# Reshaping a nanobody against a cupin domain-containing protein

Our target is a cupin domain-containing protein from Streptosporangiaceae.

Target sequence: EVVTFRHPGGGSARLLVGTDAPAILELWDWRLGPGEHHDGDAHPAGTREMLTVLEGQLTLSVYGRSHVVGPGEAVVFSADRPHRYANEHDEPLRFVMVVTEPPAPPDVLAENPHMTDE

Starting nanobody, numbered sequentially along the chain: QVQLVESGGGSVQAGGSLRLSCAASGTTLSRFLVGWFRQAPGKEREGVAALIYYYGLTYYADSVKGRFTVSLDNAKNTVYLQMNSLKPEDTALYYCAAIRSHNGRGLSEGDFAYWGQGTQVTVSA

Predicted starting complex, target first:
């Protein structure tokens, strides 16, 4: 019963499991066919992503660099900046990804106290 | 507190189009799983579309695939459901729903924490 989500530019993902707020932790199963890619916008500050490749080769672009991650290999990166997952090869790509988001925004507004209540 | 308010419902003839809006206050929807549900008279509420904004990921039920499009205007903190090629069987009360975290249980109404009051869509033959 796990729902398959789709991206208009190709590729699909399943959110396998996640925790409730405030400590967000999500486990994803991503699939990209040959030549497909997904551009990720910057997530909230402090968001990290950790992935391992099960099939194919992932080209991960982040920090202004590209990294190739193959089967059985894993990487962790700061996802609070633009990033891109790409399959630049002829084989299907599958990777499993954990996303973690901090429970509260950083207190970077202390110099200008935030007046918003929750 | 999170509030969701739907609008844009109405009556239309088969083949027509409507765009539903769901405006949020008390939170930023771009960080939520947002879903559209509908409930026809005498039926259970069913999920028809969903969006995870920061991944650009969408889901559509088979009955609406190709006809409905979900989107979010982040600047207006408003999610939309564009409904084209409407059919009489699309007649229902439509609800916007949201949850900060999705636990992998699917798109059942029990998976969502916040709900609007609904907007009626009526499609005449």
């Amino acid at each position: 019963e796990v729902v398959t989500f789709r991206h208009p530019g190709g590729g699909s993902a399943r959110l396998l499991v996640g925790t409730d707020a405030p400590a967000i932790l999500e486990l994803w199963d991503w699939r990209l066919g040959p030549g497909e890619h997904h551009d990720g916008d910057a997530h909230p500050a402090g968001t990290r992503e950790m992935l391992t490749v099960l099939e194919g080769q992932l080209t991960l672009s982040v920090y202004g660099r590209s990294h190739v991650v193959g089967p059985g290999e894993a990487v962790v990166f700061s996802a609070d900046r633009p990033h891109r997952y790409a399959n630049e090869h002829d084989e299907p790509l599958r990777f499993v990804m954990v996303v973690t988001e901090p429970p509260a925004p950083p207190d970077v507004l202390a110099e200008n106290p935030h007046m918003t209540d929750e | 507190q999170v509030q969701l308010v739907e609008s844009g419902g109405g009556s239309v003839q088969a083949g027509g189009s409507l765009r539903l809006s769901c405006a949020a206050s008390g939170t930023t929807l771009s960080r939520f799983l947002v879903g559209w549900f509908r409930q026809a008279p005498g039926k259970e509420r069913e999920g028809v579309a969903a969006l995870i904004y920061y991944y650009g990921l969408t889901y559509y039920a088979d009955s609406v695939k190709g006809r409905f499009t979900v989107s979010l205007d982040n600047a207006k903190n408003t999610v939309y459901l564009q409904m084209n090629s409407l059919k009489p069987e699309d007649t229902a009360l439509y609800y916007c729903a949201a949850i900060r975290s999705h636990n992998g249980r699917g798109l059942s109404e029990g998976d969502f924490a916040y709900w609007g009051q609904g907007t009626q869509v009526t499609v005449s033959a």

Every structure and binding effect here is computed, not measured, and may be mistaken.

## G56A + L57P + S101T + S108R

We begin with binder L57, which lies against target F5, R6, H7, A13, W28 and W30. G56 grazes the target, S101 hydrogen-bonds to its T19 backbone, and S108 has no steady partner.

These substitutions are expected to lower affinity sharply. No reliable complex emerges, so we can only suspect that proline disrupts a well-connected position. The starting design remains our reference.

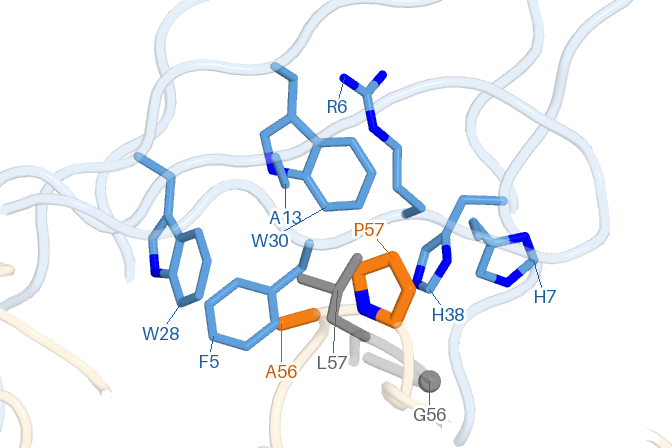
L57P + G56A near target F5, W28 and W30, with old side chains gray, new ones orange and target residues blue. Throughout, dashed lines are the polar contacts of just the one model drawn; only those that persist from model to model count as bonds in the text.

## G104M + S108W

Binder G104 skims target V2, L15 and L16, while S108 sits clear. In this mutant, predicted recognition is poorer. Methionine only brushes target L15 and tryptophan finds no partner, so the added bulk apparently buys little.

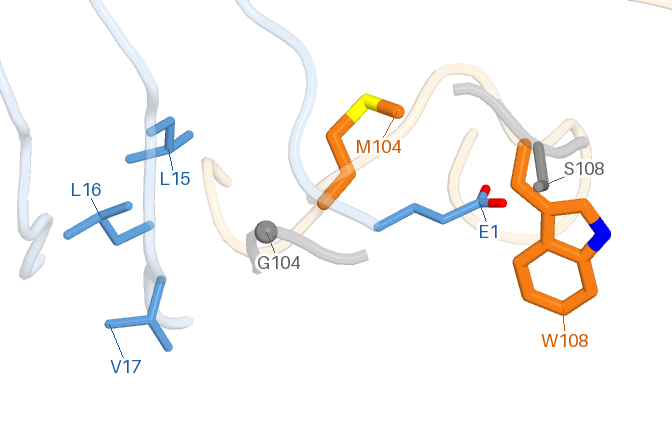
G104M + S108W, with target L15, L16 and V17.

## Y55W + T58L

Binder Y55 nestles among target W28, W30, H43 and M97 and hydrogen-bonds to H38 and E49. T58 pairs backbones with target R6.

With both substitutions, the complex is predicted to form more readily, and this becomes our reference. W55 gives up those hydrogen bonds but extends its packing to target H38 and V99. L58 keeps the backbone pairing and meets target P8. Extra nonpolar contact probably helps, though we cannot credit either substitution alone.

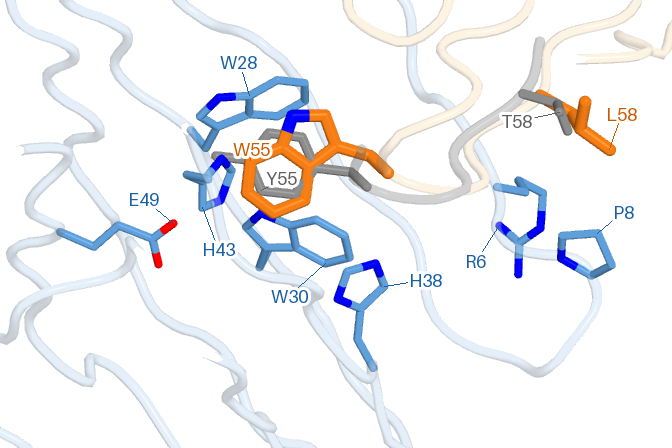
Y55W + T58L, with target R6, P8, W28 and W30.

## G26Y + R31W + G56H + R105D

In this reference, binder R105 touches target V2 and L16 and pairs backbones with V3. R31 meets target H43 and P44, G56 skims R6 through P8, and G26 stands apart.

Predicted binding is far down against the reference. D105 loses the backbone pairing and W31 the hydrogen bond to target H43, while H56 and Y26 add no firm contact. Those losses may explain the drop.

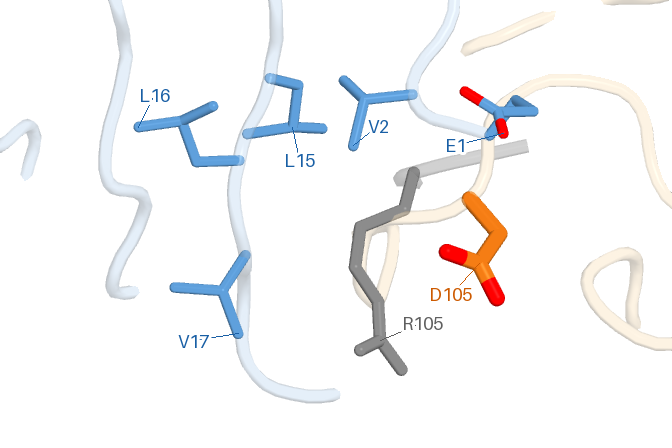
R105D, with target E1, V2 and L16.

## I52L + Y54W + R100K + R105L

Binder R100 forms salt bridges with target E26 and E101, and Y54 hydrogen-bonds to target D41 and H43. I52 grazes target F5 and W28, while R105 holds V2, V3 and L16.

The computed effect on binding is unfavorable. L52 sits more snugly and L105 moves to target V17, but K100 disengages and W54 loses the D41 bond. The lost polar contacts plausibly outweigh the new packing.

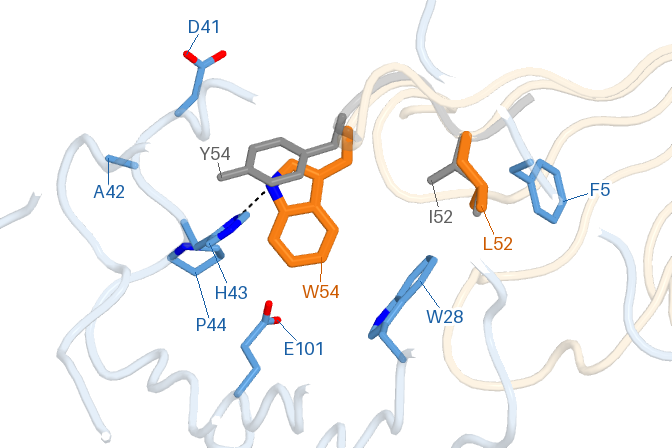
Y54W + I52L, with target F5, W28, D41 and H43.

## W55Y + L58T + N103D + G104A

Here two earlier substitutions revert: binder W55 fills the target's aromatic pocket, and L58 touches its P8. N103 and G104 skim target G18 and L15, respectively.

This combination is expected to lower affinity greatly. The binder shifts, Y55 fills less of the pocket, T58 leaves P8, and D103 approaches the target's negative D20. A104 adds nothing new. Reduced packing is one possible cause.

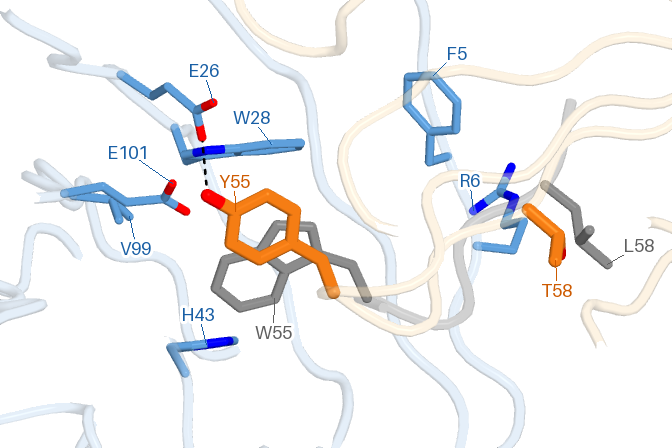
W55Y + L58T, with target R6, E26, W28 and H43.

## S101T + N103D + G104F + L107F

Now consider the binder's CDR3 loop. S101 touches target I24 and hydrogen-bonds to E26, while N103, G104 and L107 merely brush target G18, L15 and V3, respectively.

In this mutant, modelled recognition is better, and we carry it forward as the reference. The binder shifts, both phenylalanines settle against target V3 and F5, and F104 also reaches L15. T101 meets target E26 and W28. Covering the hydrophobic patch may outweigh the like charges of binder D103 and target D20.

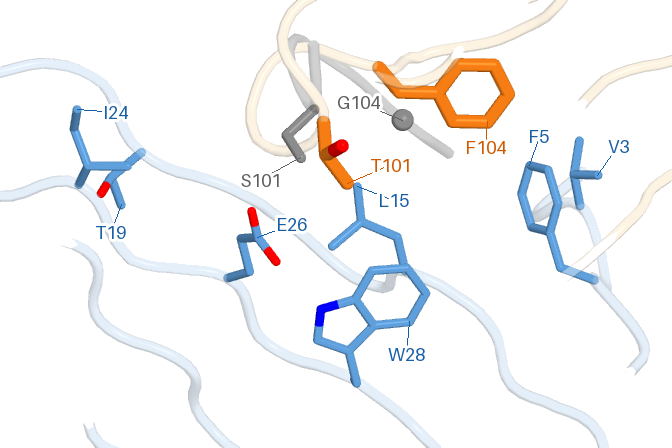
S101T + G104F, with target V3, F5, E26 and W28.

## Y53W + W55Y + T101S + F104A

Binder Y53 has no steady partner, but W55 occupies the pocket, T101 touches target E26 and W28, and F104 covers the hydrophobic patch.

After these substitutions, the complex is predicted to form far less readily. We have no dependable structure to inspect, although removing the F104 ring is a reasonable suspect.

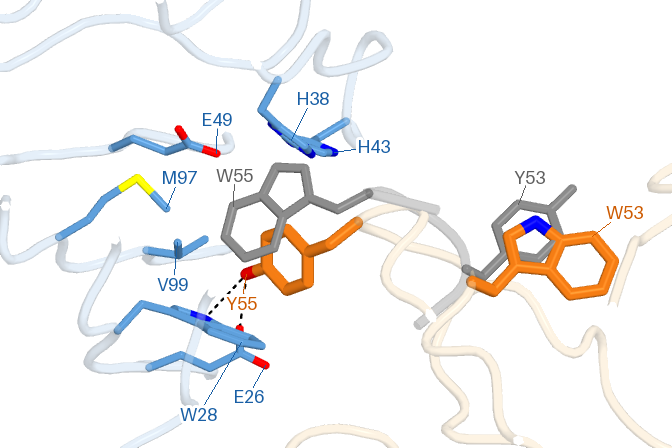
W55Y + Y53W, with target W28, H38 and H43.

## L58W + Y59M + H102I + F104I

Binder H102 hydrogen-bonds to the target's T19 backbone and touches its I24 and E26. L58 meets target R6 and P8, while Y59 and F104 share V3 and F5.

Computed binding falls far below the reference. The binder shifts and I102 lacks the hydrogen bond, although W58 gains contacts. M59 and I104 still reach V3 and F5, which suggests that merely touching this patch is insufficient.

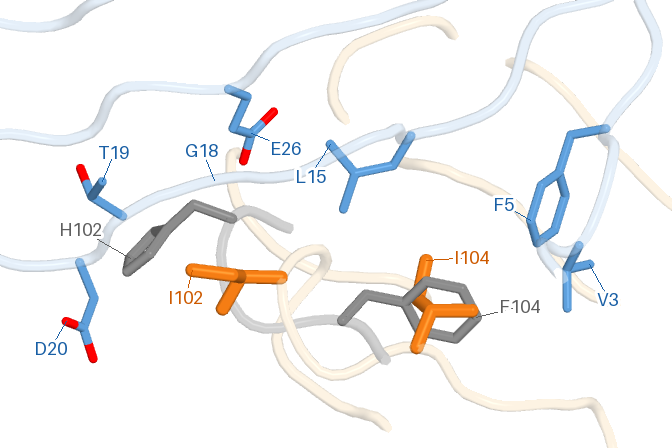
H102I + F104I, with target V3, F5, T19 and E26.

## L33R + W55M + L57Y + H102Y

Binder L33 and L57 both lean on target F5, W55 sits in the pocket, and H102 holds target T19.

The predicted effect is strongly unfavorable, and no trustworthy arrangement appears. A charge beside F5 or the missing ring at binder position 55 could be responsible, but we have no contacts to decide by.

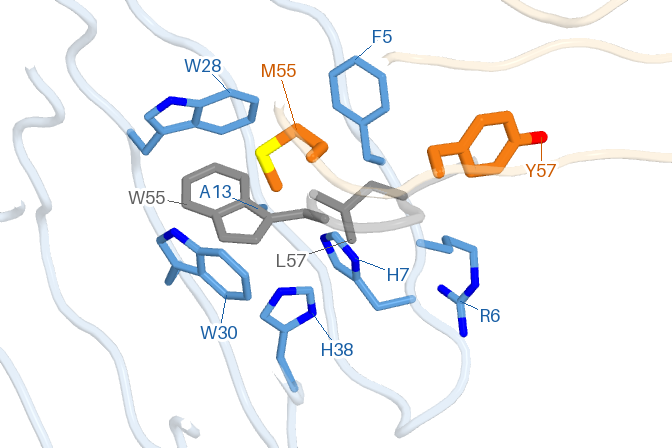
W55M + L57Y, with target F5, W28 and W30.

## L33V + T101R

Binder L33 rests against target F5, and T101 against target E26 and W28. This pair of substitutions is expected to lower affinity substantially.

V33 keeps F5, and R101 even forms salt bridges with target E26 and E101. Notice the cost, though: R101 leaves W28, binder R31 stops packing against target P44 and E101, and binder H102 leaves I24. The long arginine may unsettle its neighbours.

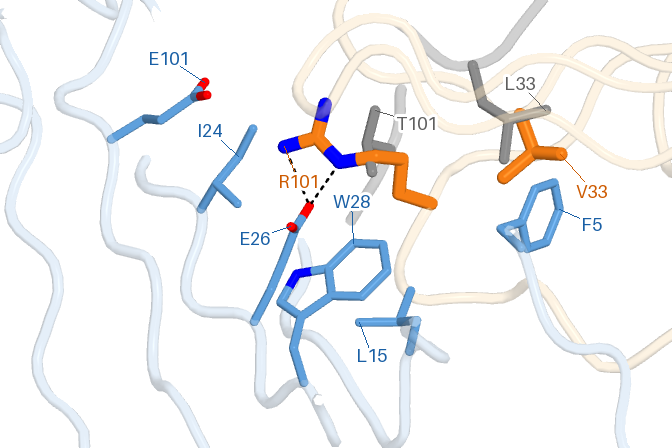
T101R + L33V, with target F5, E26, W28 and E101.

## R31K + L33I + Y53W + W55Y

Binder R31 touches target P44 and pairs with the charge of E101. L33 meets target F5, Y53 is unengaged, and W55 spans the pocket from W28 to V99.

Predicted recognition is better in this mutant, which becomes the reference. K31 keeps the salt bridge, I33 loosens from F5, W53 stays unengaged, and Y55 retains target W28, W30 and H38. Binder Y54 trades its hydrogen bond to target E26 for bonds to D41 and H43. That may help, but the contacts do not clearly explain the gain.

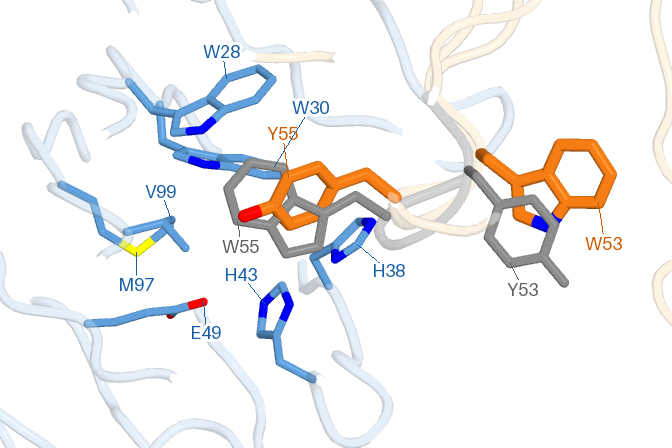
W55Y + Y53W, with target W28, W30 and H38.

## A50V + Y55T + T101V + F104L

Binder A50 grazes target F5, Y55 lines the pocket, T101 meets target E26 and W28, and F104 covers V3 and F5.

With these substitutions, the complex is expected to form much less readily. No convincing placement remains, perhaps because two aromatic anchors disappear together.

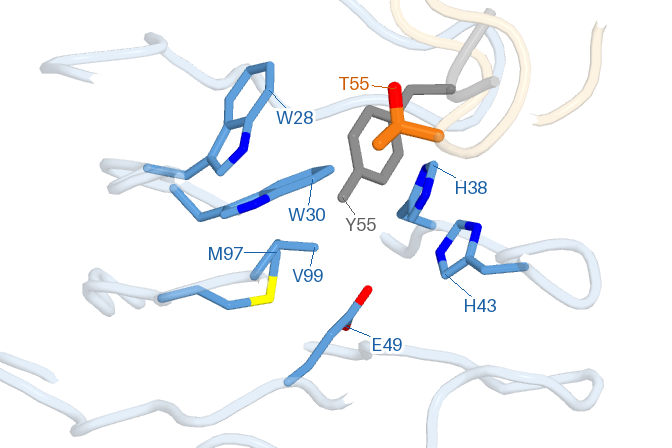
Y55T, with target W28, W30 and H38.

## Y54Q + Y59F + T101N + R105N

Binder Y54 engages target G40, D41 and H43. Y59 covers target V3 and F5, T101 touches E26 and W28, and R105 now lacks a steady partner.

Modelled binding is down against the reference. F59 and N101 preserve their contacts, and N105 brushes target E1. Q54, however, keeps only H43, and binder K31 loses its salt bridge. Both losses are plausible contributors.

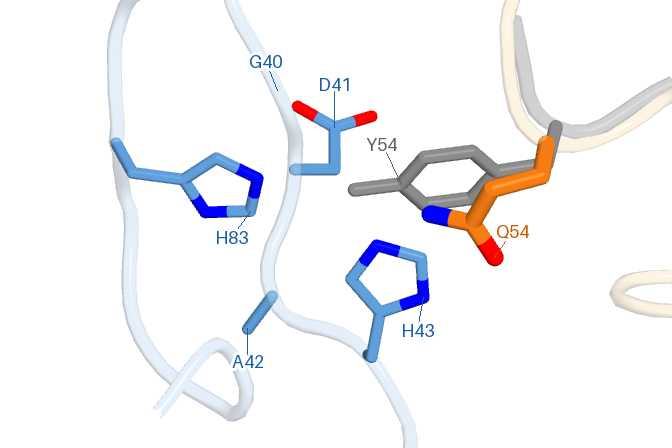
Y54Q, with target G40, D41 and H43.

## I52K + L58F + F104N + R105Y

Binder I52 lies against target F5 and W28, L58 against P8, and F104 against V3 and F5. R105 is free.

The computed effect is markedly unfavorable. In the shifted complex, F58 keeps its contacts, K52 forms a salt bridge with target E26, and Y105 pairs backbones with target E1 and V2. Yet K52 and N104 both abandon F5, and the polar gains apparently cannot compensate.

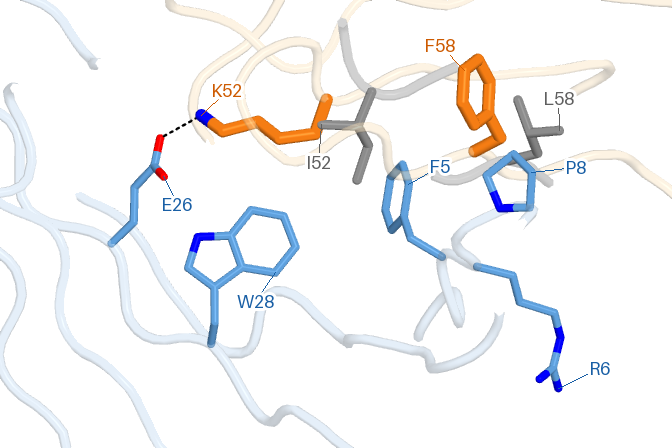
L58F + I52K, with target F5, P8, E26 and W28.

## What this target wants

Our best design carries R31K + L33I + Y53W + T58L + S101T + N103D + G104F + L107F and is predicted to bind far better than the start.

Final sequence: QVQLVESGGGSVQAGGSLRLSCAASGTTLSKFIVGWFRQAPGKEREGVAALIWYYGLLYYADSVKGRFTVSLDNAKNTVYLQMNSLKPEDTALYYCAAIRTHDFRGFSEGDFAYWGQGTQVTVSA

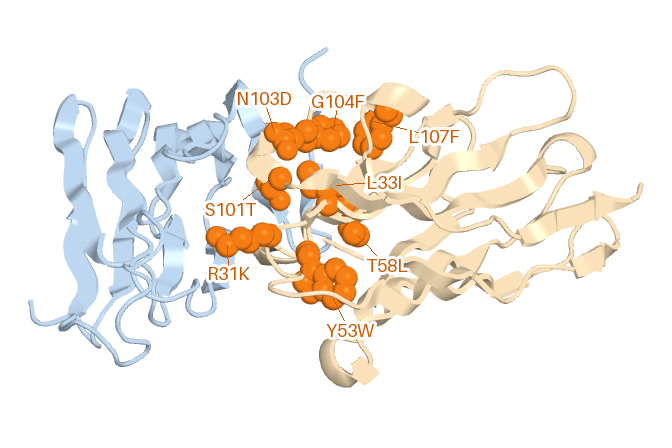
The whole final complex, with the target pale blue, the binder pale orange and side chains that differ from the start as orange spheres.

Because the substitutions come in groups, our lessons about single positions are inferences. The predictions favor covering target V3 and F5 with aromatic rings at binder positions 59, 104 and 107, supported by aliphatic I52 and L57 around F5. The pocket at target W28 and W30 suits an aromatic at binder position 55, either tyrosine or tryptophan depending on context.

Around that core, they favor Y54 hydrogen-bonding to target D41 and H43, L58 pairing with target R6 beside P8, and H102 holding the target's T19 backbone. They also favor a compact threonine at binder position 101 and a positive charge at 31, facing target E101.

They disfavor combinations that strip out the aromatic anchors, enlarge binder G56, or put long charged side chains at binder positions 33, 52 or 101, even when new salt bridges appear.